# Side-chain replacements in a nanobody against a Bacteroidota ribonuclease P protein

The target is the protein component of ribonuclease P from Bacteroidota, part of the enzyme that matures the 5′ ends of transfer RNAs. The site combines a helical surface with an adjoining acidic loop. All structures and binding changes described here come from computation, and none is a laboratory measurement.

Target sequence: MRQFSFPSTEHLKLRNRVDHLFANGDRIKEGPLRVLWIASPWPLKRGVQILFNAPKRHFKLAVRRNRIKRVLREAWRLERGDFPDAEKPILMAVLHQGSDRISLDEARQSLRQVLVCIAEDRAKT

Starting nanobody sequence: QVQLVESGGGLVQAGGSLRLSCAASGFTFRPFREAWYRQAPGKEREWVAAIFPNFGLIKYADSVKGRFTISRDNAKNTVYLQMNSLKPEDTAVYYCYVLSGSQYWGQGTQVTVSA

Computed backbone of the complex, before any changes:
């Protein structure tokens, strides 16, 4: 297994799961990122399913949106460590809500703060 | 098979100091978060301090800032809580917590601060 891979089992793709997350998820804003997350009602072997998005309203060209998504995925690979918990799995959506491009360093910093918030909240239960 | 063993609790006079230790055993990846929580009689368990080893980030509850210090020894896989200028309101059972692929809690160690 590649050390920093984003395996397909971590991809949040199934429509019912995406719909569940967007309908019910808790929201966190850090810098240009808006993150939705919720305890997964489905078992997840890797403890997480996550998606990344950039809104068309700010980024009209698909190539620009794809670059932003790639930066966000790389930030996740670098920051996640042992954050995922297979016994209490979560669904996540990481959305770039700013109007500007985002560097890898900015994405990593914002995502760190998001993961800190979620980890603190998860320990309460 | 990860186990957390707390030690260092006891009885101390107000103004005194104690150092708590939490030794982890078993295989884990690098912990995402290590923390201390405490629970006083009749109260909900509350967060005291945390360290995020990969981020180099340390956080404290407002009630302990400037008095308590969390640290870790990577070689010993041990987390410490140095508690200085102790007050009677610090009296509680102190719990070690680790997030590393799963959540782990220690059994707790009693800290009692007499007036």
């Amino acid at each position: 297994m590649r050390q920093f891979s984003f395996p397909s089992t971590e991809h949040l793709k199934l429509r019912n799961r995406v719909d569940h997350l967007f309908a019910n998820g808790d929201r966190i804003k850090e810098g240009p990122l808006r993150v939705l997350w919720i305890a997964s009602p489905w078992p997840l072997k890797r403890g997480v399913q996550i998606l990344f998005n950039a809104p068309k309203r700010h980024f009209k060209l698909a190539v620009r949106r794809n670059r932003i998504k790639r930066v966000l995925r790389e930030a996740w690979r670098l920051e996640r460590g042992d954050f995922p918990d297979a016994e209490k799995p979560i669904l996540m959506a990481v959305l770039h809500q700013g109007s500007d491009r985002i560097s890898l360093d900015e994405a990593r910093q914002s995502l760190r703060q998001v993961l800190v918030c979620i980890a603190e909240d998860r320990a309460k239960t | 098979q990860v186990q957390l063993v707390e030690s260092g609790g006891g009885l101390v006079q107000a103004g005194g100091s104690l150092r708590l230790s939490c030794a982890a055993s078993g295989f884990t990846f690098r912990p995402f978060r290590e923390a201390w929580y405490r629970q006083a009689p009749g109260k909900e368990r509350e967060w005291v301090a945390a360290i995020f080893p990969n981020f180099g980030l340390i956080k404290y509850a407002d009630s302990v800032k400037g008095r308590f210090t969390i640290s870790r020894d990577n070689a010993k896989n041990t987390v410490y809580l140095q508690m200085n200028s102790l007050k009677p309101e610090d009296t509680a059972v102190y719990y070690c917590y680790v997030l590393s692929g799963s959540q782990y809690w220690g059994q707790g160690t009693q800290v009692t601060v007499s007036a």

Residues are numbered sequentially along each chain, without an antibody numbering scheme. On the target, the helical part of the site includes Glu79, Arg80, Arg112, Leu115, Val116, Ala119, Glu120, Arg122 and Ala123, and the loop runs from Asp82 to Lys88. The nanobody contacts the site through all three of its binding loops, CDR1, CDR2 and CDR3. Each design carries one replacement and is compared with the parent sequence, meaning the best sequence up to that point.

## Y97K

The Y97K variant should bind the target much less tightly than the parent sequence. Binder Tyr97, in CDR3, packs against target Ala123, whereas lysine forms a hydrogen bond to that residue's backbone. New packing appears elsewhere, with binder Phe52, Leu99 and Ser100 meeting target Glu120, Asp85 and Asp82, respectively. These gains apparently cannot make up for the broad ring surface that tyrosine offers.

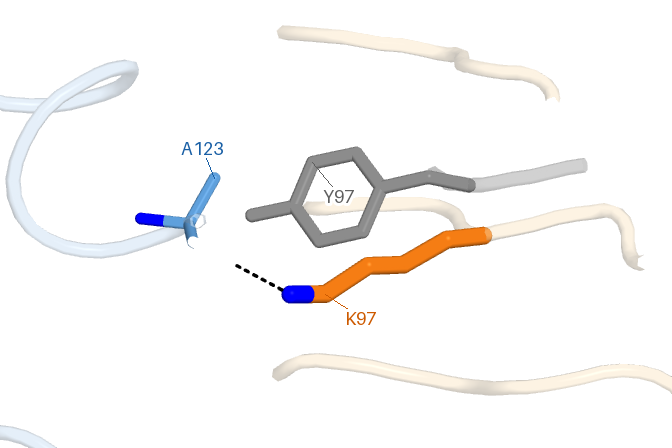
Y97K beside target Ala123, with the old side chain in gray, the new one in orange and target residues in blue. Throughout, dashed lines are the polar contacts of just the one model drawn; some don't hold up in repeat predictions, and the text doesn't count them.

## F55V

Introducing F55V into the binder sharply lowers its predicted affinity. Binder Phe55, in CDR2, lies against target Glu79, Arg112 and Val116, where a ring can cover both the valine and the carbon portions of the charged side chains. The variant has no reliably modelled position on the target. Valine is hydrophobic but probably too short to span this patch.

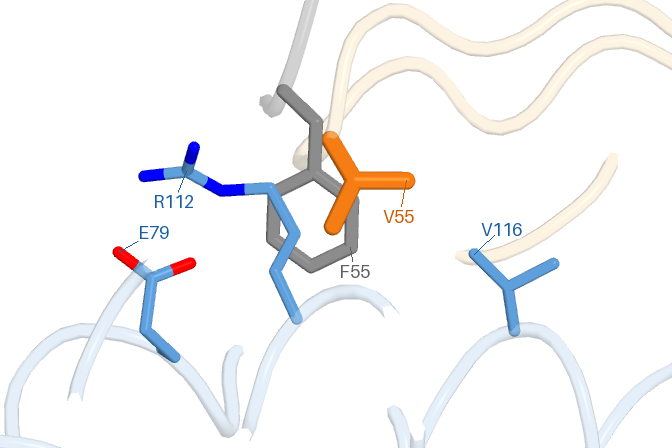
F55V with target Glu79, Arg112 and Val116.

## F52V

F52V is predicted to be strongly affinity-reducing. Binder Phe52, also in CDR2, packs against target Val116 in the parent sequence. With valine in its place, the arrangement of the complex becomes uncertain. A short, branched side chain plausibly lacks the reach that brings the ring onto the target helix.

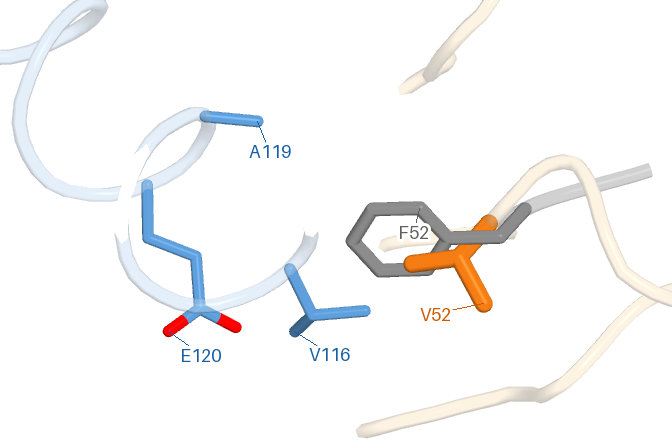
F52V, overlaid on the parent pose, with target Val116, Ala119 and Glu120.

## Y97N

The Y97N variant is expected to bind far more weakly than the parent sequence. Asparagine replaces the CDR3 ring that rests on target Ala123, and no dependable binding geometry emerges. A small polar amide is a poor partner for an alanine methyl group, so this result, like that for lysine, suggests that the ring's packing matters.

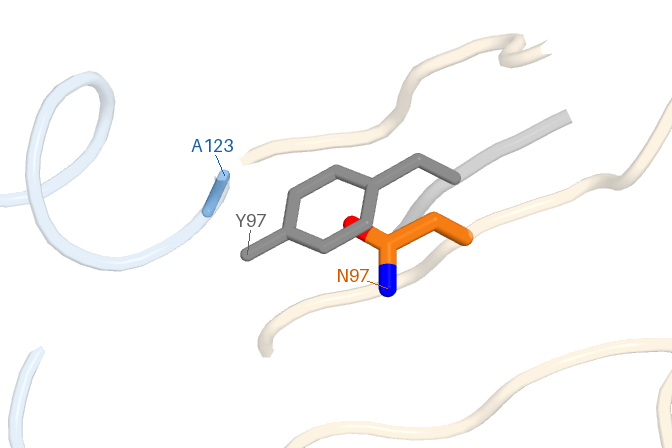
Y97N beside target Ala123.

## F55D

Placing F55D in the binder greatly lowers its computed affinity. The CDR2 ring that covers target Glu79, Arg112 and Val116 is gone, and the variant cannot be placed with confidence. Aspartate could in principle pair with Arg112, but it would also bring negative charge near Glu79 and leave Val116 without this nonpolar cover. Lost ring surface is the likely factor shared with F55V.

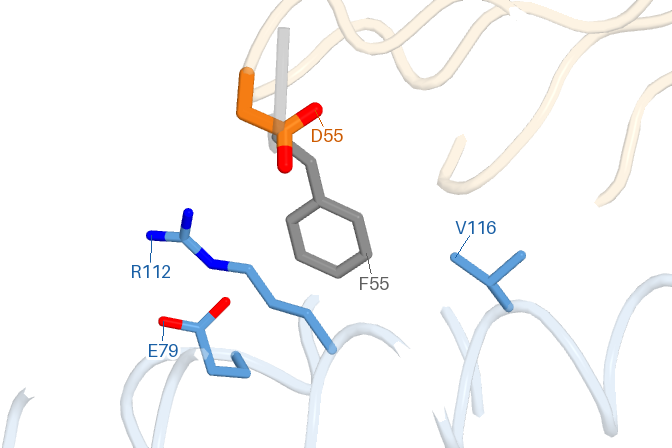
F55D, overlaid on the parent pose, with target Glu79, Arg112 and Val116.

## S100D

The prediction classes S100D as strongly affinity-reducing. Binder Ser100, in CDR3, forms a hydrogen bond to target Asp82, and the neighboring binder Gly101 bonds to the same residue backbone to backbone. The variant yields no trustworthy model of the complex. Aspartate is larger than serine and has no hydroxyl to donate a hydrogen bond, and its charge would probably repel Asp82.

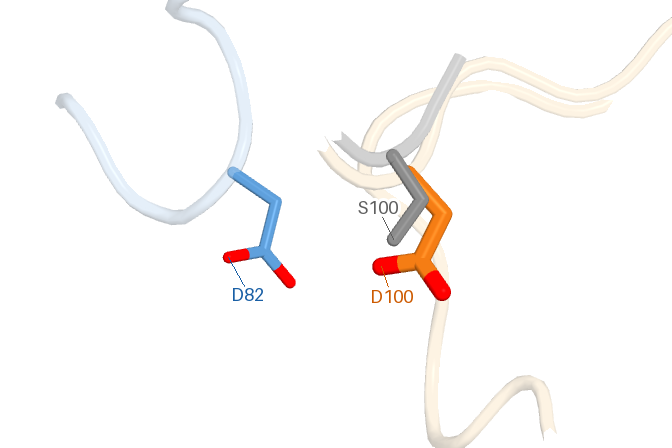
S100D beside target Asp82.

## S100R

The S100R variant should bind much less tightly than the parent sequence. Arginine complements the charge of target Asp82, but with it replacing the hydrogen-bonding serine, the binder's placement is unresolved. Since both charges fare badly here, repulsion alone cannot explain this position. The close approach of CDR3 to the target loop more likely calls for a small, neutral side chain.

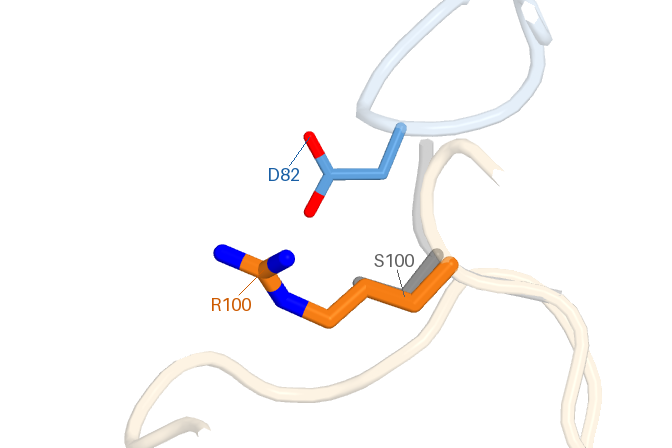
S100R beside target Asp82.

## R30Y

Introducing R30Y lowers the binder's predicted affinity by a wide margin. Binder Arg30, in CDR1, only grazes target Asp82, and the tyrosine variant has no well-defined bound position. So slight a contact does not explain so large a change. One possibility is that arginine's positive charge favors association with the acidic loop even without a close pairing.

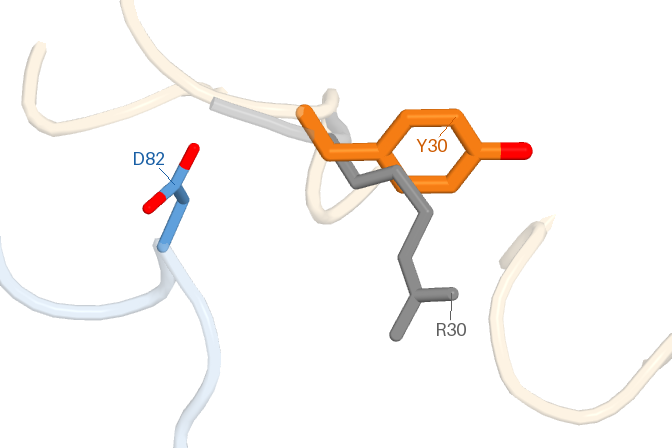
R30Y, overlaid on the parent pose, beside target Asp82.

## R30F

R30F is computed to be strongly affinity-reducing. Phenylalanine replaces the arginine at the fringe of target Asp82, and the geometry of the complex is again uncertain. Rings with and without a hydroxyl thus give the same outcome. Lost charge or an altered CDR1 shape would fit both results, and the contacts do not distinguish between them.

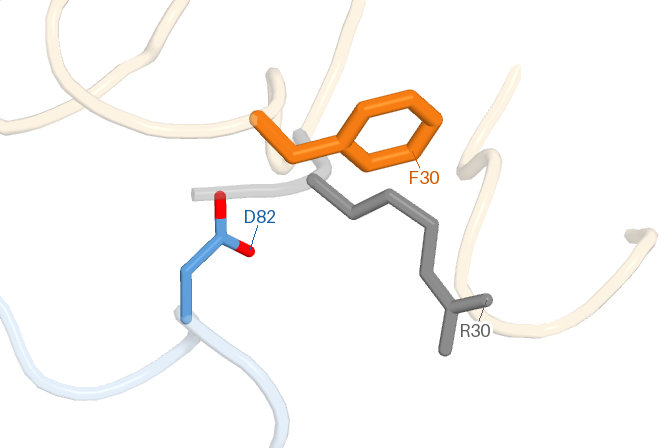
R30F beside target Asp82.

## F32L

The F32L variant is predicted to bind far less tightly than the parent sequence. Binder Phe32, in CDR1, nestles among target Arg80, Asp82, Phe83, Leu115 and Ala119, where the loop meets the helices. The leucine variant finds no convincing placement. Leucine keeps the hydrophobic character but is smaller and not flat, so it probably fills this space poorly.

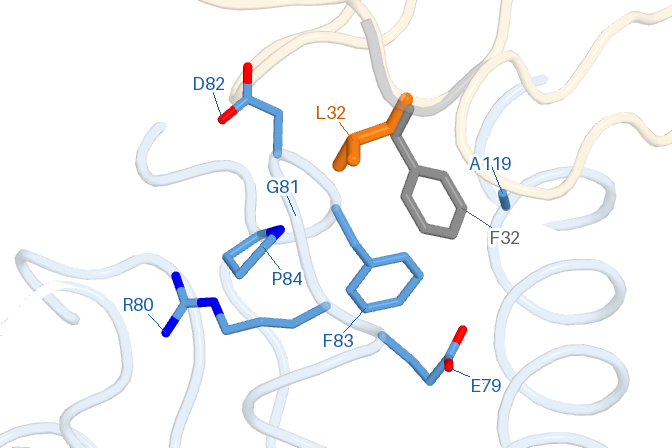
F32L, overlaid on the parent pose, with target residues including Arg80, Asp82, Phe83 and Ala119.

## Y97R

Introducing Y97R into the binder sharply lowers its expected affinity. The tyrosine that packs against target Ala123 gives way to arginine, and no reliable complex is obtained. Arginine has a flat end group, but it is charged and flexible, and target Lys88 and Arg122 lie nearby. Repulsion may add to the loss of ring packing shared by the other replacements at this position.

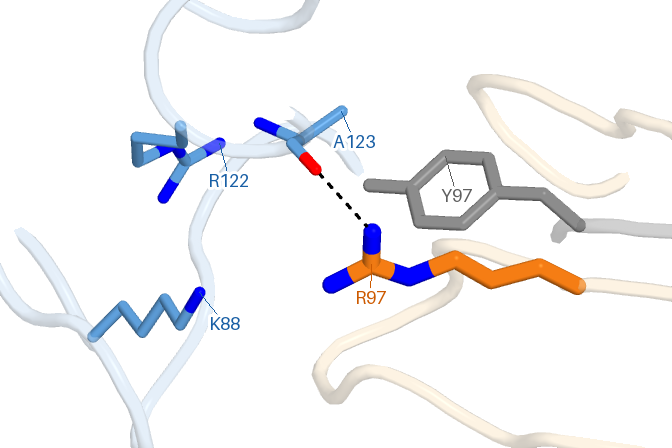
Y97R with target Lys88, Arg122 and Ala123.

## F32Y

F32Y ranks as strongly affinity-reducing in the prediction. It preserves the CDR1 ring and adds only a hydroxyl, yet the bound orientation becomes uncertain. The original ring lies against target Phe83, Leu115 and Ala119, whose side chains offer no hydrogen-bonding partner. The hydroxyl may crowd this space or be buried without compensation for the water it gives up.

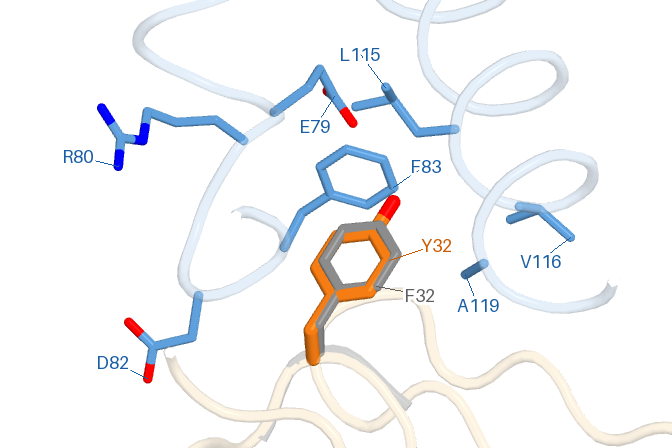
F32Y with target residues including Arg80, Asp82, Phe83, Leu115 and Ala119.

## F32W

The F32W variant should bind much more weakly than the parent sequence. Tryptophan puts a larger ring system where phenylalanine meets target Phe83, Leu115 and their neighbors, and the modelling does not settle on a credible complex. With smaller, more polar and bulkier side chains all disfavored, this pocket appears closely matched to the shape of phenylalanine.

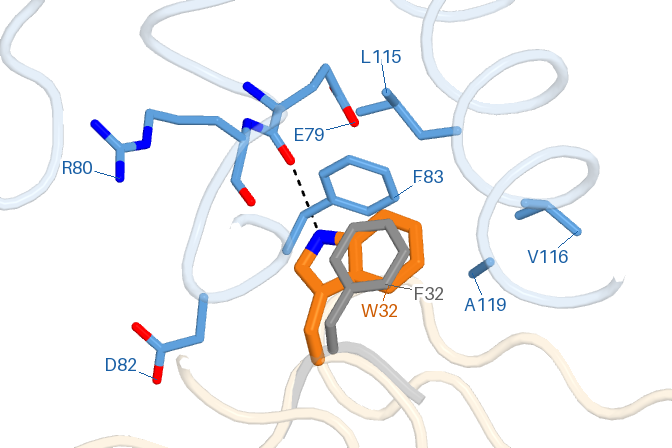
F32W with target residues including Arg80, Asp82, Phe83, Leu115 and Ala119.

## F55L

Bringing F55L into the binder greatly lowers its modelled affinity. Leucine reaches farther than valine, but this variant also lacks a dependable position on the target. Taken together, the replacements at binder position 55 suggest that hydrophobicity is insufficient. A broad, flat ring seems necessary to lie across target Glu79, Arg112 and Val116 at once.

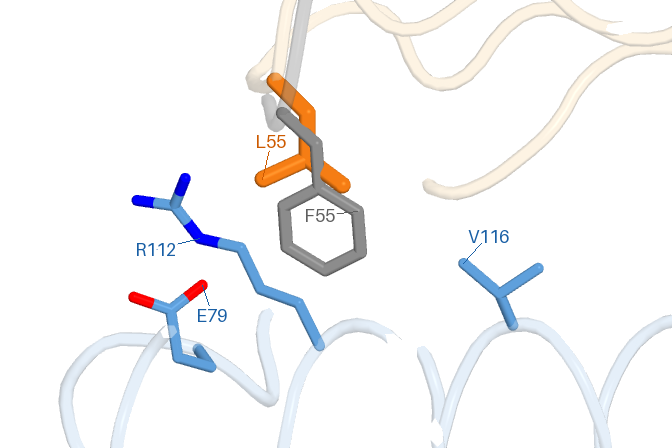
F55L, overlaid on the parent pose, with target Glu79, Arg112 and Val116.

## R33Y

R33Y is predicted to be affinity-reducing, though less severely than the preceding replacements. Binder Arg33, in CDR1, packs against target Glu120, whereas tyrosine makes only glancing contact with Glu120 and Ala123. The ring therefore gains little in return for the lost packing. Removing a positive charge beside the glutamate may also contribute, although Arg33 forms no salt bridge with it in the model.

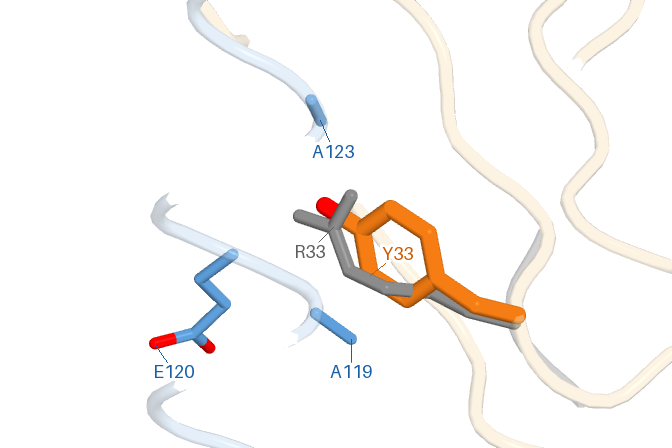
R33Y with target Ala119, Glu120 and Ala123.

## P31Y

The P31Y variant is expected to bind far less tightly than the parent sequence. Binder Pro31, in CDR1, has no persistent contact with the target, and the variant's placement is uncertain, so contacts do not account for the result. Proline restricts the backbone and may help present the adjacent Phe32 to its pocket. Crowding by the added ring is also possible.

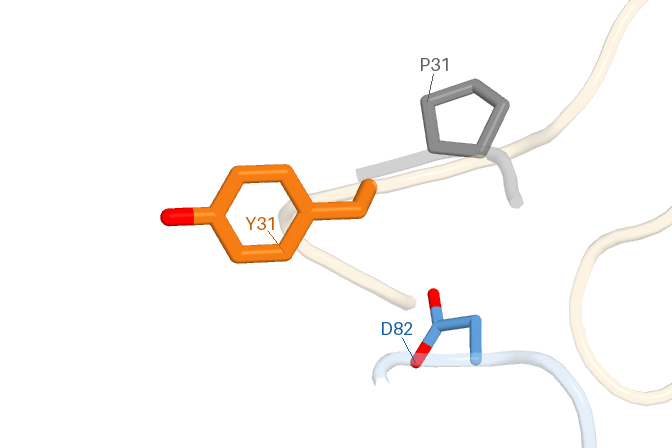
P31Y, overlaid on the parent pose, near target Asp82.

## F52Y

Introducing F52Y into the binder raises its predicted affinity. Tyrosine retains the packing of Phe52 against target Val116 and adds a hydrogen bond to target Glu120. Binder Leu99 also gains packing against target Phe83. The ring probably supplies the reach that valine lacks, while the hydroxyl finds an acidic partner on the same helix. F52Y is carried forward, and this design becomes the parent sequence.

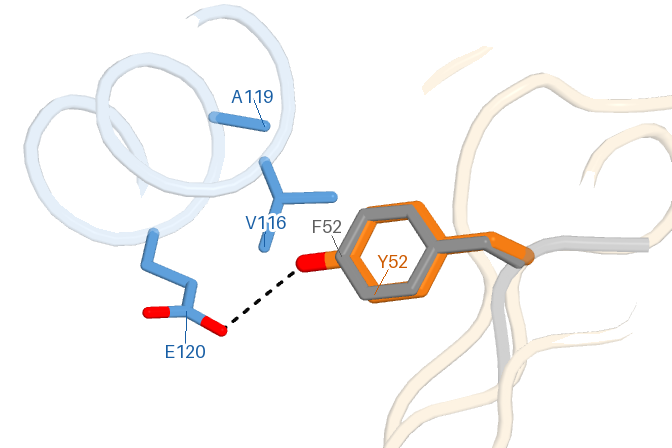
F52Y with target Val116, Ala119 and Glu120.

## Y97L

Y97L, made on the F52Y background, is computed to be strongly affinity-reducing. Leucine only brushes target Ala123, against which tyrosine packs. Binder Leu99 trades its contact with target Phe83 for one with Asp85, binder Phe32 loses its packing against target Arg80, and binder Gln103 loses a hydrogen bond to target Asp85. These wider changes suggest that the Tyr97 ring helps seat the whole binder, a role that even a nonpolar substitute does not fill. The parent sequence keeps Tyr97.

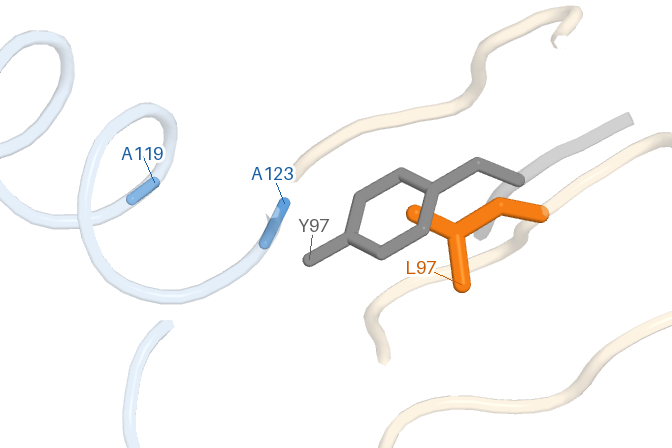
Y97L with target Ala119 and Ala123.

## F29S

The F29S variant, also made on the F52Y background, should bind the target more tightly than the parent sequence. Binder Phe29, in CDR1, packs against target Asp82, whereas serine forms a hydrogen bond to it. A nonpolar ring offers little to a charged aspartate, so a small hydroxyl-bearing side chain is plausibly the better chemical match. F29S is carried forward.

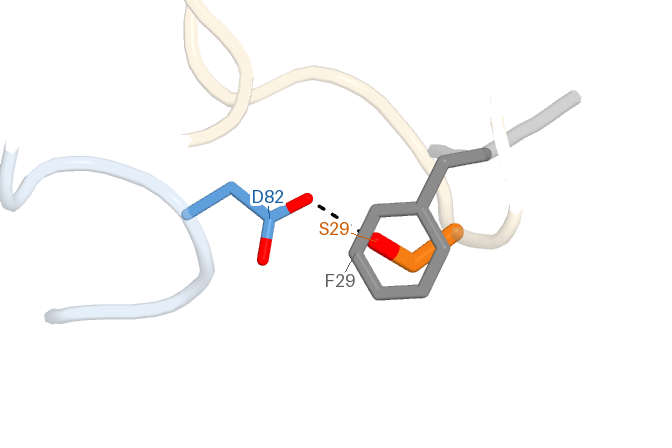
F29S beside target Asp82.

## Final sequence

The best design overall is F29S+F52Y. It is predicted to bind far more tightly than the starting nanobody, and its interface is modelled with confidence.

Final nanobody sequence: QVQLVESGGGLVQAGGSLRLSCAASGFTSRPFREAWYRQAPGKEREWVAAIYPNFGLIKYADSVKGRFTISRDNAKNTVYLQMNSLKPEDTAVYYCYVLSGSQYWGQGTQVTVSA

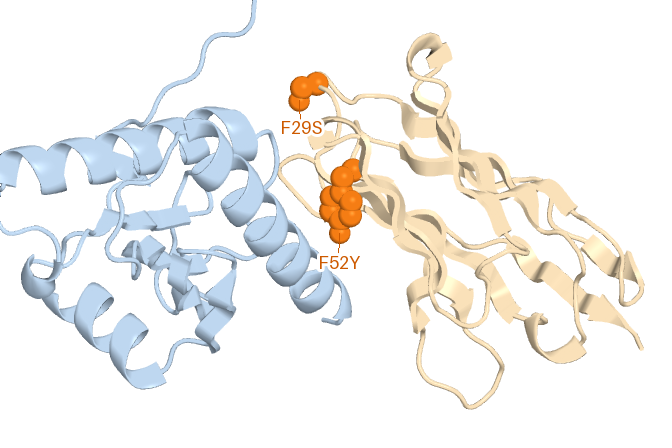
The whole F29S+F52Y complex, with the target in pale blue, the binder in pale orange and the side chains that differ from the start as orange spheres.

## What the target favors in a binder

The predictions favor aromatic rings on the nonpolar parts of the site. Binder position 32 is best served by phenylalanine, which fits among target Arg80, Asp82, Phe83 and Leu115. Binder Phe55 covers target Glu79, Arg112 and Val116, and binder Tyr97 rests on target Ala123. Binder Leu99 adds packing against target Phe83, although its own replacement is untested.

At the target's acidic residues, the predictions favor well-placed hydrogen-bond donors. Target Asp82 pairs with small serines at binder positions 29 and 100 and with the backbone of binder Gly101. Target Glu120 is met by binder Tyr52, whose ring also packs against Val116. Binder Arg33 packs against the same glutamate, and binder Lys59, also untested, forms a salt bridge with it.

The predictions disfavor the aliphatic and polar substitutes tried for the rings at binder positions 32, 52, 55 and 97, along with larger rings at position 32 and either charge at position 100. They also favor keeping binder Arg30, Pro31 and Arg33 over aromatic replacements, even though the first two make little or no contact. Overall, the modelled interface benefits from intact ring packing, with hydroxyl groups added where an acidic target residue is positioned to accept a hydrogen bond.